# Side-chain replacements in a minibinder against ribosomal protein eL30

The target was eL30, a protein of the large ribosomal subunit, from Methanomicrobiales.

Target sequence: MDFNTSLRRAIKTGKVILGQNETKDSIEKGSAKLVVVAANCPAEFSGYLSGKDGVKTYTYEGSGVQLGRACGKPFIVSALAIEESGDSDILTLSR

Starting sequence of the 85-residue helical minibinder: SADRWAETLLRWLDRERAQLRAMGLLTRKVRRQIQILKKMGKDFLKKIRKVKSRRKRERMLAGFQEKIRKNLEILENLIMEALSQ

The two are predicted to dock like this:
Amino acid sequence: MDFNTSLRRAIKTGKVILGQNETKDSIEKGSAKLVVVAANCPAEFSGYLSGKDGVKTYTYEGSGVQLGRACGKPFIVSALAIEESGDSDILTLSR
Amino acid sequence: SADRWAETLLRWLDRERAQLRAMGLLTRKVRRQIQILKKMGKDFLKKIRKVKSRRKRERMLAGFQEKIRKNLEILENLIMEALSQ
């Protein structure tokens, strides 16, 4: 199952938090199990992530526009957090 | 639905404009591109409300989504330009 399909299944059947600030909140609460970052996400957010121990990250091979499209949204998504995988295999696809 | 998709875009554009202004990233180019996207969304809503055929509405939405995608890429590039200054 490719990443986009796994992501859409996680959105449909799990719990996925969209947006940079919302992702930070999820990380601070300890709820985020995987953080997905667009290839062009601002370096400031990547620096924030590098300072957080135990947070698994994945760099999406696409821009924030492309990640937003993959989420089925009409807006740019620079980062998102997977809190619950649902029926998806998204947590096992990332290294 | 087509209406909901376009309304979601319009709400996001208003929020994004406010956030970019607060960050000092709302340059003239960025503001103009947001205005273009807002006009596209409002014009689409006016057109889609006159169309009853489910199949025709779906075709119109797909075309609209592709146009929005292209214009969001322009916006994203302009935001990155602003960040580099």

The target site combined helices and loops. Val65 and the loop residues Pro74, Phe75 and Ile76 offered a nonpolar surface, accompanied by Asn40, the backbone of Gly64, and the positively charged Arg69 and Lys73. The site also took in Pro42 and Glu44.

All structures and binding effects described here were predicted by computation, not measured in experiments.

## Glutamate 76 to phenylalanine

Replacing glutamate 76 in the binder's third helix with phenylalanine was computed to be strongly unfavorable relative to the start. Glu76 had hydrogen-bonded to target Asn40 and the Gly64 backbone while resting against Val65 and Ile76. The mutant could not be placed reliably, plausibly because a phenyl ring cannot supply those bonds.

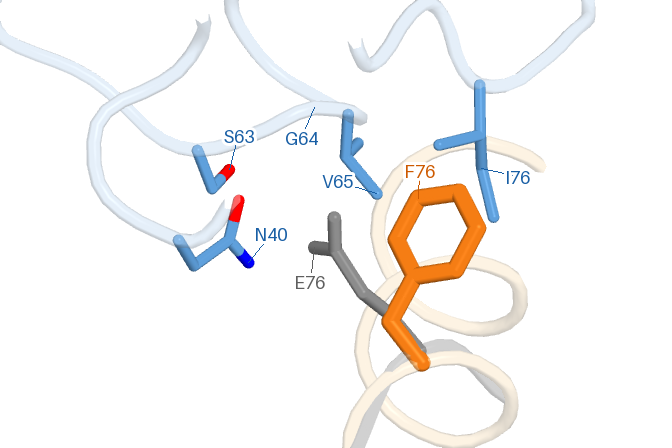
Glutamate 76 (gray) to phenylalanine (orange), overlaid on the earlier pose, with target Asn40, Gly64, Val65 and Ile76 in blue. These views use one predicted model apiece and draw its polar contacts as dashes; some don't hold up in repeat predictions, and the text doesn't count them.

## Leucine 83 to arginine

Changing leucine 83 to arginine, near the end of helix 3, ranked far higher than the start. Arginine kept leucine's contact with target Pro42 and added a salt bridge to Glu44, which probably helped in this background. This mutant became the best design so far.

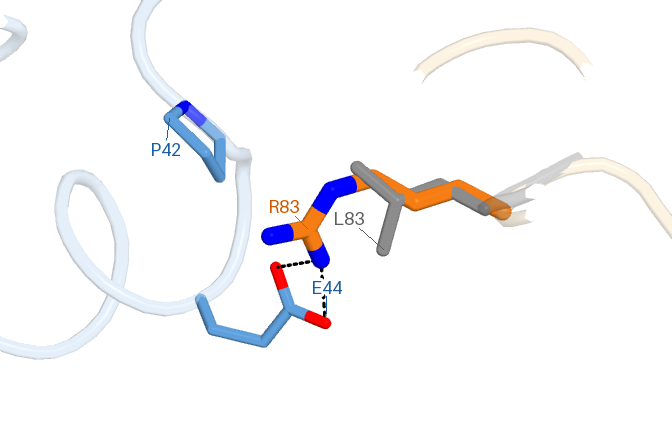
Leucine 83 to arginine, beside target Pro42 and Glu44.

## Isoleucine 68 to valine

Shortening isoleucine 68 to valine in helix 3 left the ranking essentially unchanged. Either side chain only grazed target Pro74, and a new contact between binder Leu72 and target Phe75 brought no evident benefit. Ile68 stayed.

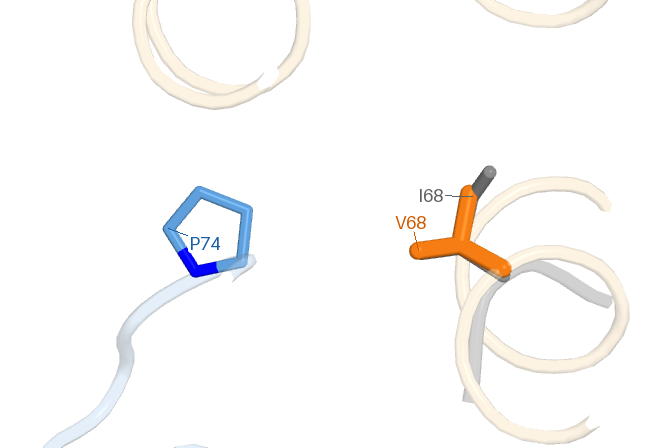
Isoleucine 68 to valine, near target Pro74.

## Glutamate 76 to asparagine

The glutamate 76 to asparagine mutant ranked far lower than the best design so far and had no dependable binding pose. Although polar, asparagine is shorter and uncharged, so it may have been unable to reproduce the bonds to target Asn40 and Gly64.

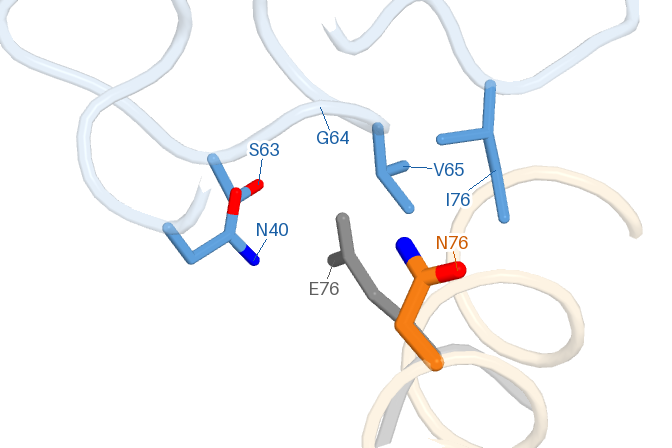
Glutamate 76 to asparagine, overlaid on the earlier pose, with target Asn40, Gly64, Val65 and Ile76.

## Leucine 9 to tyrosine

In helix 1, leucine 9 to tyrosine was computed to be highly unfavorable. Leu9 had rested against target Pro74, whereas the mutant's placement was uncertain. The larger, rigid ring may not have fitted against that loop.

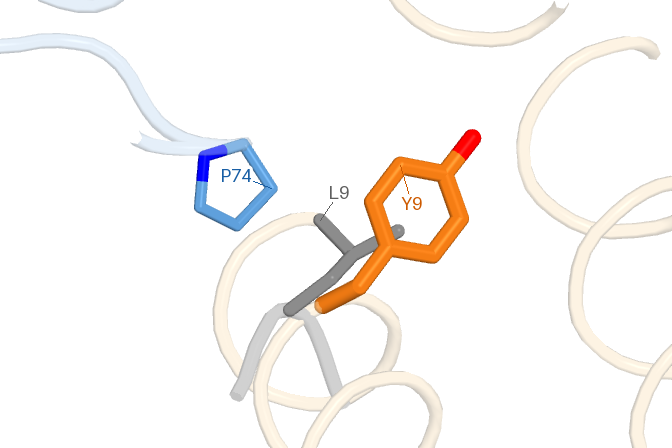
Leucine 9 to tyrosine, with target Pro74.

## Glutamate 76 to leucine

With glutamate 76 changed to leucine, the design ranked much lower. Leucine still touched target Ile76 but lost the Val65 contact and the hydrogen bonds to Asn40 and Gly64. Together with phenylalanine and asparagine, this suggested a need for both glutamate's reach and its hydrogen-bond acceptors.

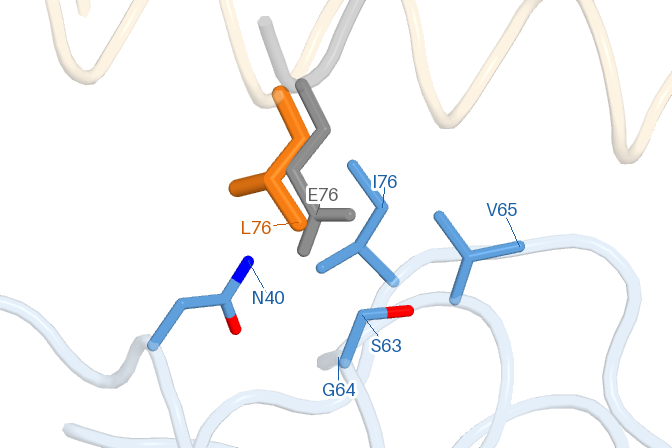
Glutamate 76 to leucine, among target Asn40, Gly64, Val65 and Ile76.

## Arginine 69 to glutamine

Replacing the binder's arginine 69 with glutamine, in helix 3, was computed to be favorable. The arginine had lain against the target's own Arg69, bringing like charges together, while neutral glutamine settled against target Val65. Relief of repulsion was a likely explanation.

Elsewhere, binder Trp5 gained contact with target Lys73, binder Arg15 lost a salt bridge to target Glu22, and binder Leu72 lost contact with target Ile76. Gln69 was carried forward with Arg83.

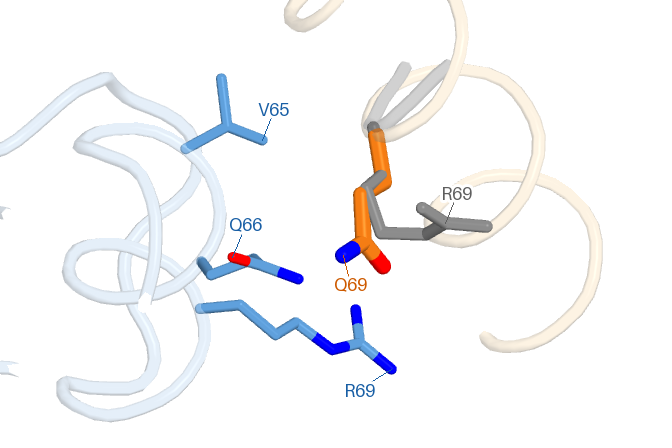
Binder arginine 69 to glutamine, facing target Val65, Gln66 and Arg69.

## Arginine 83 to proline

The arginine 83 to proline mutant ranked far lower than the best design so far. Contact with target Pro42 and the salt bridge to Glu44 both disappeared. Proline also lacks a backbone amide hydrogen and may have disturbed the end of the helix.

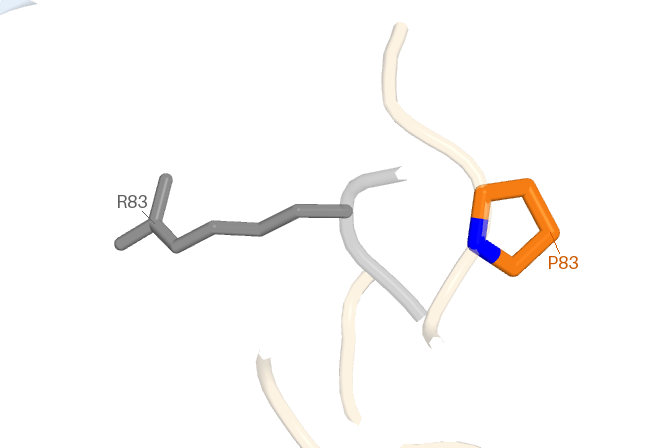
Arginine 83 to proline, with the earlier binder overlaid on the new pose.

## Arginine 83 to phenylalanine

Changing arginine 83 to phenylalanine was computed to be strongly unfavorable. The ring met target Pro42 but could not pair with Glu44. Binder Glu76 gained contact with target Gly64 and a bond to the Val65 backbone, and binder Met80 reached Pro42. Leucine had also lacked the salt bridge, but here a poor fit of the bulky ring was another possible cause.

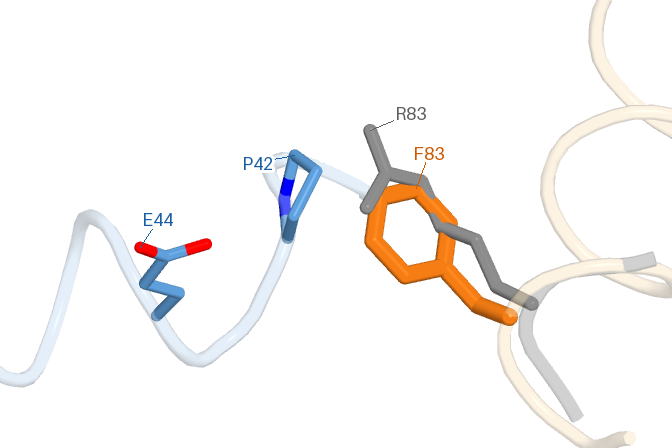
Arginine 83 to phenylalanine, beside target Pro42 and Glu44.

## Arginine 21 to lysine

Arginine 21 to lysine, in helix 1, made no appreciable difference to the ranking. The charge was preserved and neither residue consistently touched the target. Arg21 was retained.

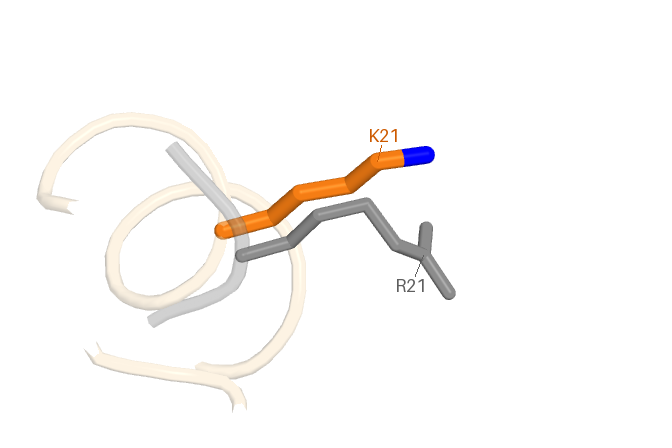
Arginine 21 to lysine, with no target residue close enough to show.

## Leucine 72 to glutamine

The design ranked much lower when leucine 72 in helix 3 became glutamine. Contact with target Val65 persisted, and a hydrogen bond formed to the Pro74 backbone. That bond probably did not repay the cost of stripping water from an amide in nonpolar surroundings.

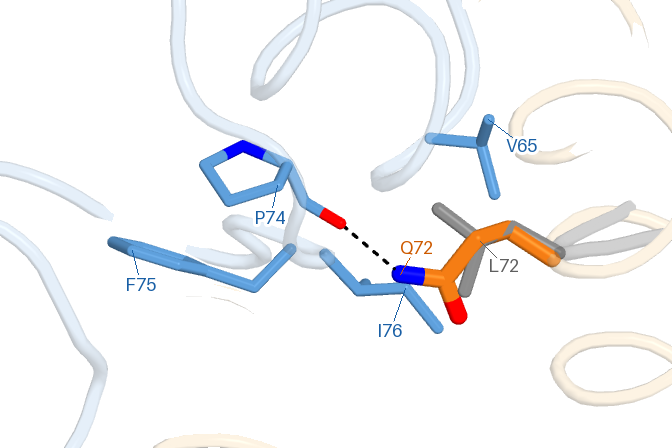
Leucine 72 to glutamine, among target Val65, Pro74, Phe75 and Ile76.

## Leucine 61 to phenylalanine, glutamine 69 to tyrosine and lysine 70 to alanine

Together, leucine 61 to phenylalanine, glutamine 69 to tyrosine and lysine 70 to alanine, all in helix 3, ranked higher. Where Gln69 had touched target Val65, tyrosine lay against target Arg69 and hydrogen-bonded to the Lys73 backbone. An aromatic ring is generally a good neighbor for arginine's flat, positive end. Binder Glu76 also gained contact with target Gly64 and a bond to the Val65 backbone.

Positions 61 and 70 made no lasting target contact before or after, but the gain could not be assigned to any one replacement. All three were carried forward.

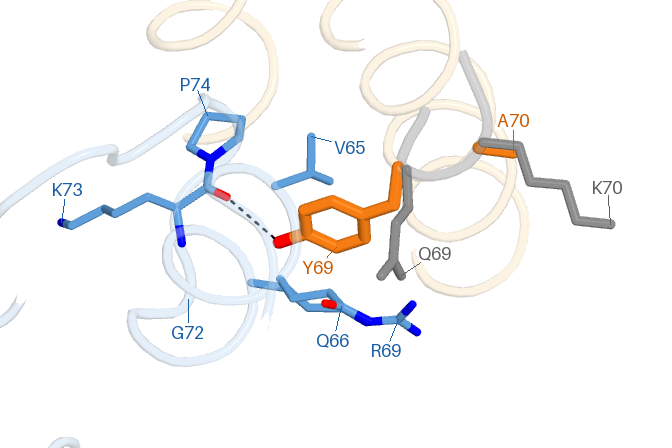
Glutamine 69 to tyrosine and lysine 70 to alanine, with target Val65, Arg69 and Lys73.

## Threonine 8 to isoleucine, arginine 21 to lysine and glutamine 65 to lysine

A mutant combining threonine 8 to isoleucine, arginine 21 to lysine and glutamine 65 to lysine ranked about level with the best design so far. In helix 1, isoleucine covered target Pro74 and Phe75 as the similarly branched threonine had. Binder positions 21 and 65 remained without stable target contacts. None was adopted.

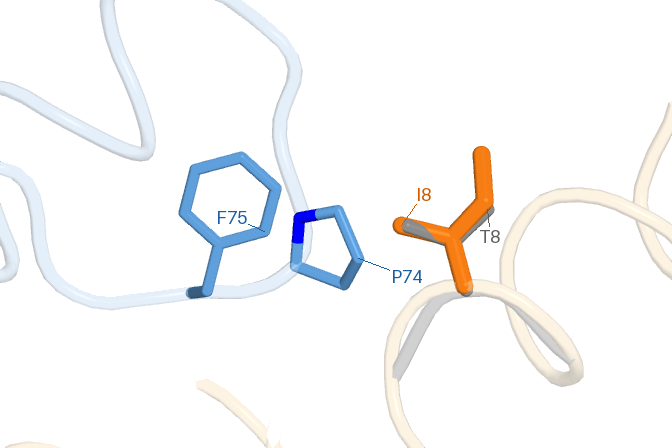
Threonine 8 to isoleucine, against target Pro74 and Phe75.

## Tryptophan 5 to valine, glutamate 66 to aspartate and tyrosine 69 to glutamine

The combination of tryptophan 5 to valine, glutamate 66 to aspartate and tyrosine 69 to glutamine was computed to be highly unfavorable. In helix 1, valine still touched target Pro74 but lost tryptophan's Lys73 contact and its bond to the Gly72 backbone. In helix 3, the shorter Asp66 lost a salt bridge to target Arg69.

Gln69 touched target Val65 and Arg69, bonding to the latter instead of the Lys73 backbone. Binder Leu72 gained contact with target Phe75 and Ile76, while Glu76 lost its bond to target Val65. The lost backbone bonds may have mattered, though the individual effects were inseparable.

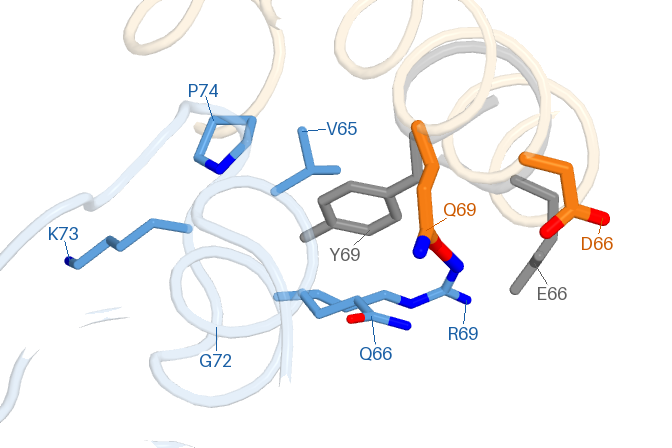
Tyrosine 69 to glutamine and glutamate 66 to aspartate, with target Val65, Arg69 and Lys73.

## Arginine 83 to leucine

Returning arginine 83 to leucine scarcely changed the ranking. Leucine kept the target Pro42 contact without the Glu44 salt bridge. Arginine's large earlier advantage thus seemed to depend on the rest of the binder, for reasons the contacts did not reveal. Arg83 stayed.

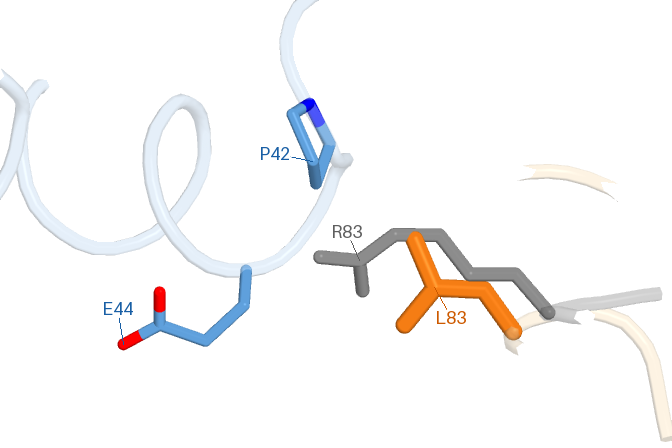
Arginine 83 to leucine, beside target Pro42 and Glu44.

## Tryptophan 5 to aspartate, tryptophan 12 to phenylalanine and lysine 29 to glutamine

With tryptophan 5 to aspartate, tryptophan 12 to phenylalanine and lysine 29 to glutamine, the mutant ranked far lower. Asp5 formed a salt bridge with target Lys73 and touched Pro74 and Phe75, but the Gly72 bond vanished. Phe12 kept contact with target Ile76 and lost Phe75. Position 29, in helix 2, stayed out of the interface.

Packing also shifted: binder Thr8 and Leu9 left target Pro74 as binder Phe61 and Phe64 met it, Leu9 reached target Phe75, and Glu76 stopped resting against target Gly64. The tryptophans may together have held helix 1 in register.

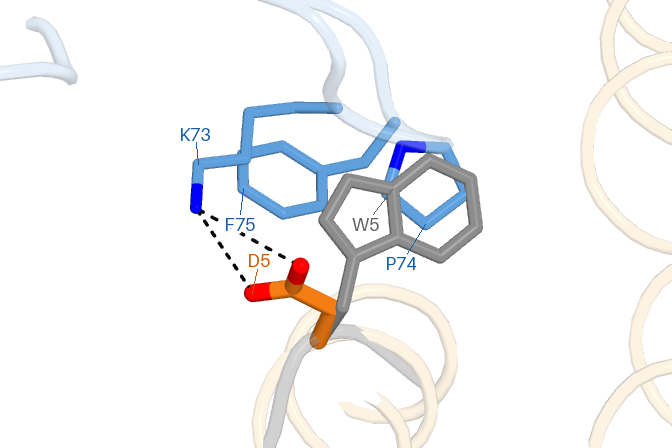
Tryptophan 5 to aspartate, with the earlier binder overlaid on the new pose, near target Lys73, Pro74 and Phe75.

## Threonine 8 to isoleucine, tyrosine 69 to tryptophan and leucine 72 to phenylalanine

Combining threonine 8 to isoleucine, tyrosine 69 to tryptophan and leucine 72 to phenylalanine was computed to be strongly unfavorable. Positions 8 and 69 kept their partners, and Phe72 reached target Pro74, Phe75 and Ile76 as well as Val65. The contacts did not explain the drop, although crowding by the larger rings was possible.

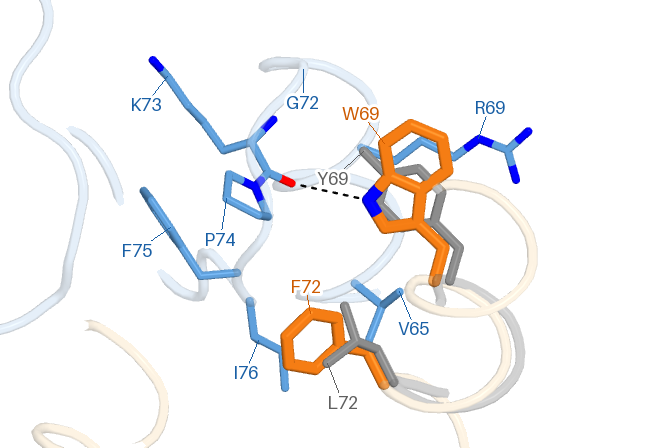
Tyrosine 69 to tryptophan and leucine 72 to phenylalanine, with target Val65, Arg69 and the Gly72 to Ile76 loop.

## Glutamate 66 to glutamine

Glutamate 66 to glutamine was computed to be roughly neutral. The salt bridge to target Arg69 gave way to a glancing contact, suggesting that this charge pair contributed little. Glu66 was kept.

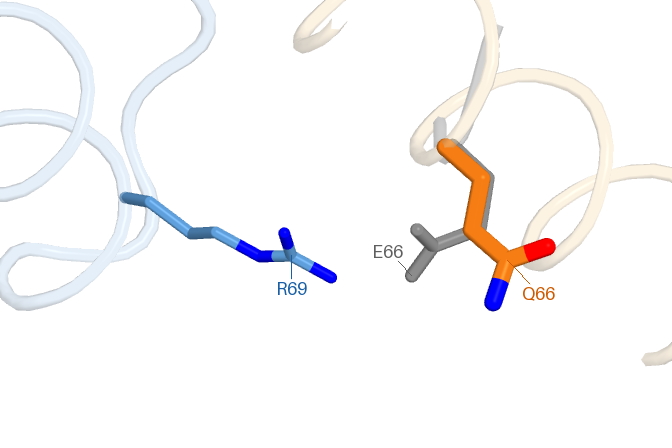
Glutamate 66 to glutamine, near target Arg69.

## Arginine 83 to methionine

The arginine 83 to methionine mutant ranked about the same as the best design so far and was not adopted. Like leucine, methionine touched target Pro42 without pairing with Glu44, so a nonaromatic chain reaching Pro42 appeared sufficient here.

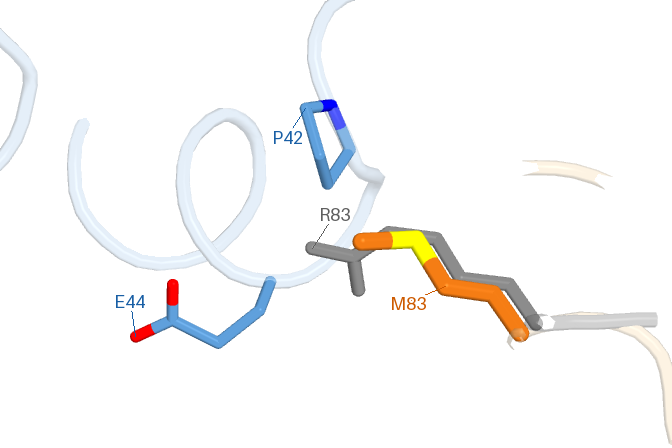
Arginine 83 to methionine, beside target Pro42 and Glu44.

## The final design and what the predictions favored

The best design overall ranked far higher than the start. It carried leucine 61 to phenylalanine, arginine 69 to tyrosine, lysine 70 to alanine and leucine 83 to arginine, and its interface was predicted with confidence.

Final sequence: SADRWAETLLRWLDRERAQLRAMGLLTRKVRRQIQILKKMGKDFLKKIRKVKSRRKRERMFAGFQEKIYANLEILENLIMEARSQ

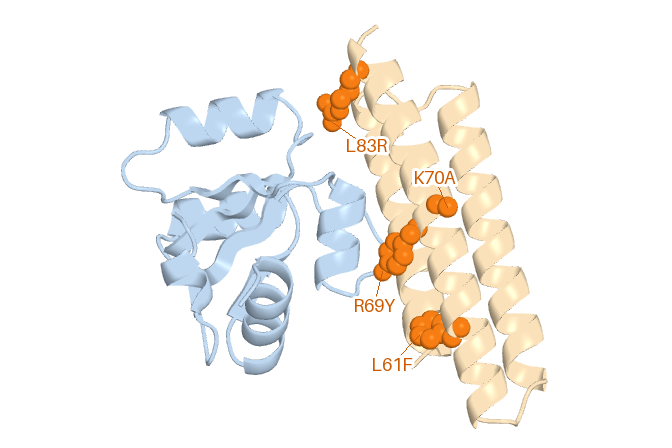
The final complex, with the target pale blue, the binder pale orange and side chains that differ from the start as orange spheres.

In helix 1, the predictions favored Trp5, Leu9 and Trp12 against the target loop from Gly72 to Ile76, with threonine or isoleucine at position 8, although the tryptophans were only replaced in combinations. In helix 3, they favored Glu76 for bonding to target Asn40 and the Gly64 and Val65 backbone, and a medium-sized nonpolar leucine at position 72.

Binder position 69 fared better uncharged opposite target Arg69, with tyrosine in the best combination. Position 83 suited a chain that reached target Pro42: arginine, or equally leucine or methionine in the final background. The salt bridges from positions 66 and 83 each appeared dispensable there.

The predictions disfavored giving up Glu76, arginine at position 69, tyrosine at 9, glutamine at 72, and proline or phenylalanine at 83. Combinations that shrank the tryptophans or enlarged positions 69 and 72 also ranked far lower, even when they added new contacts.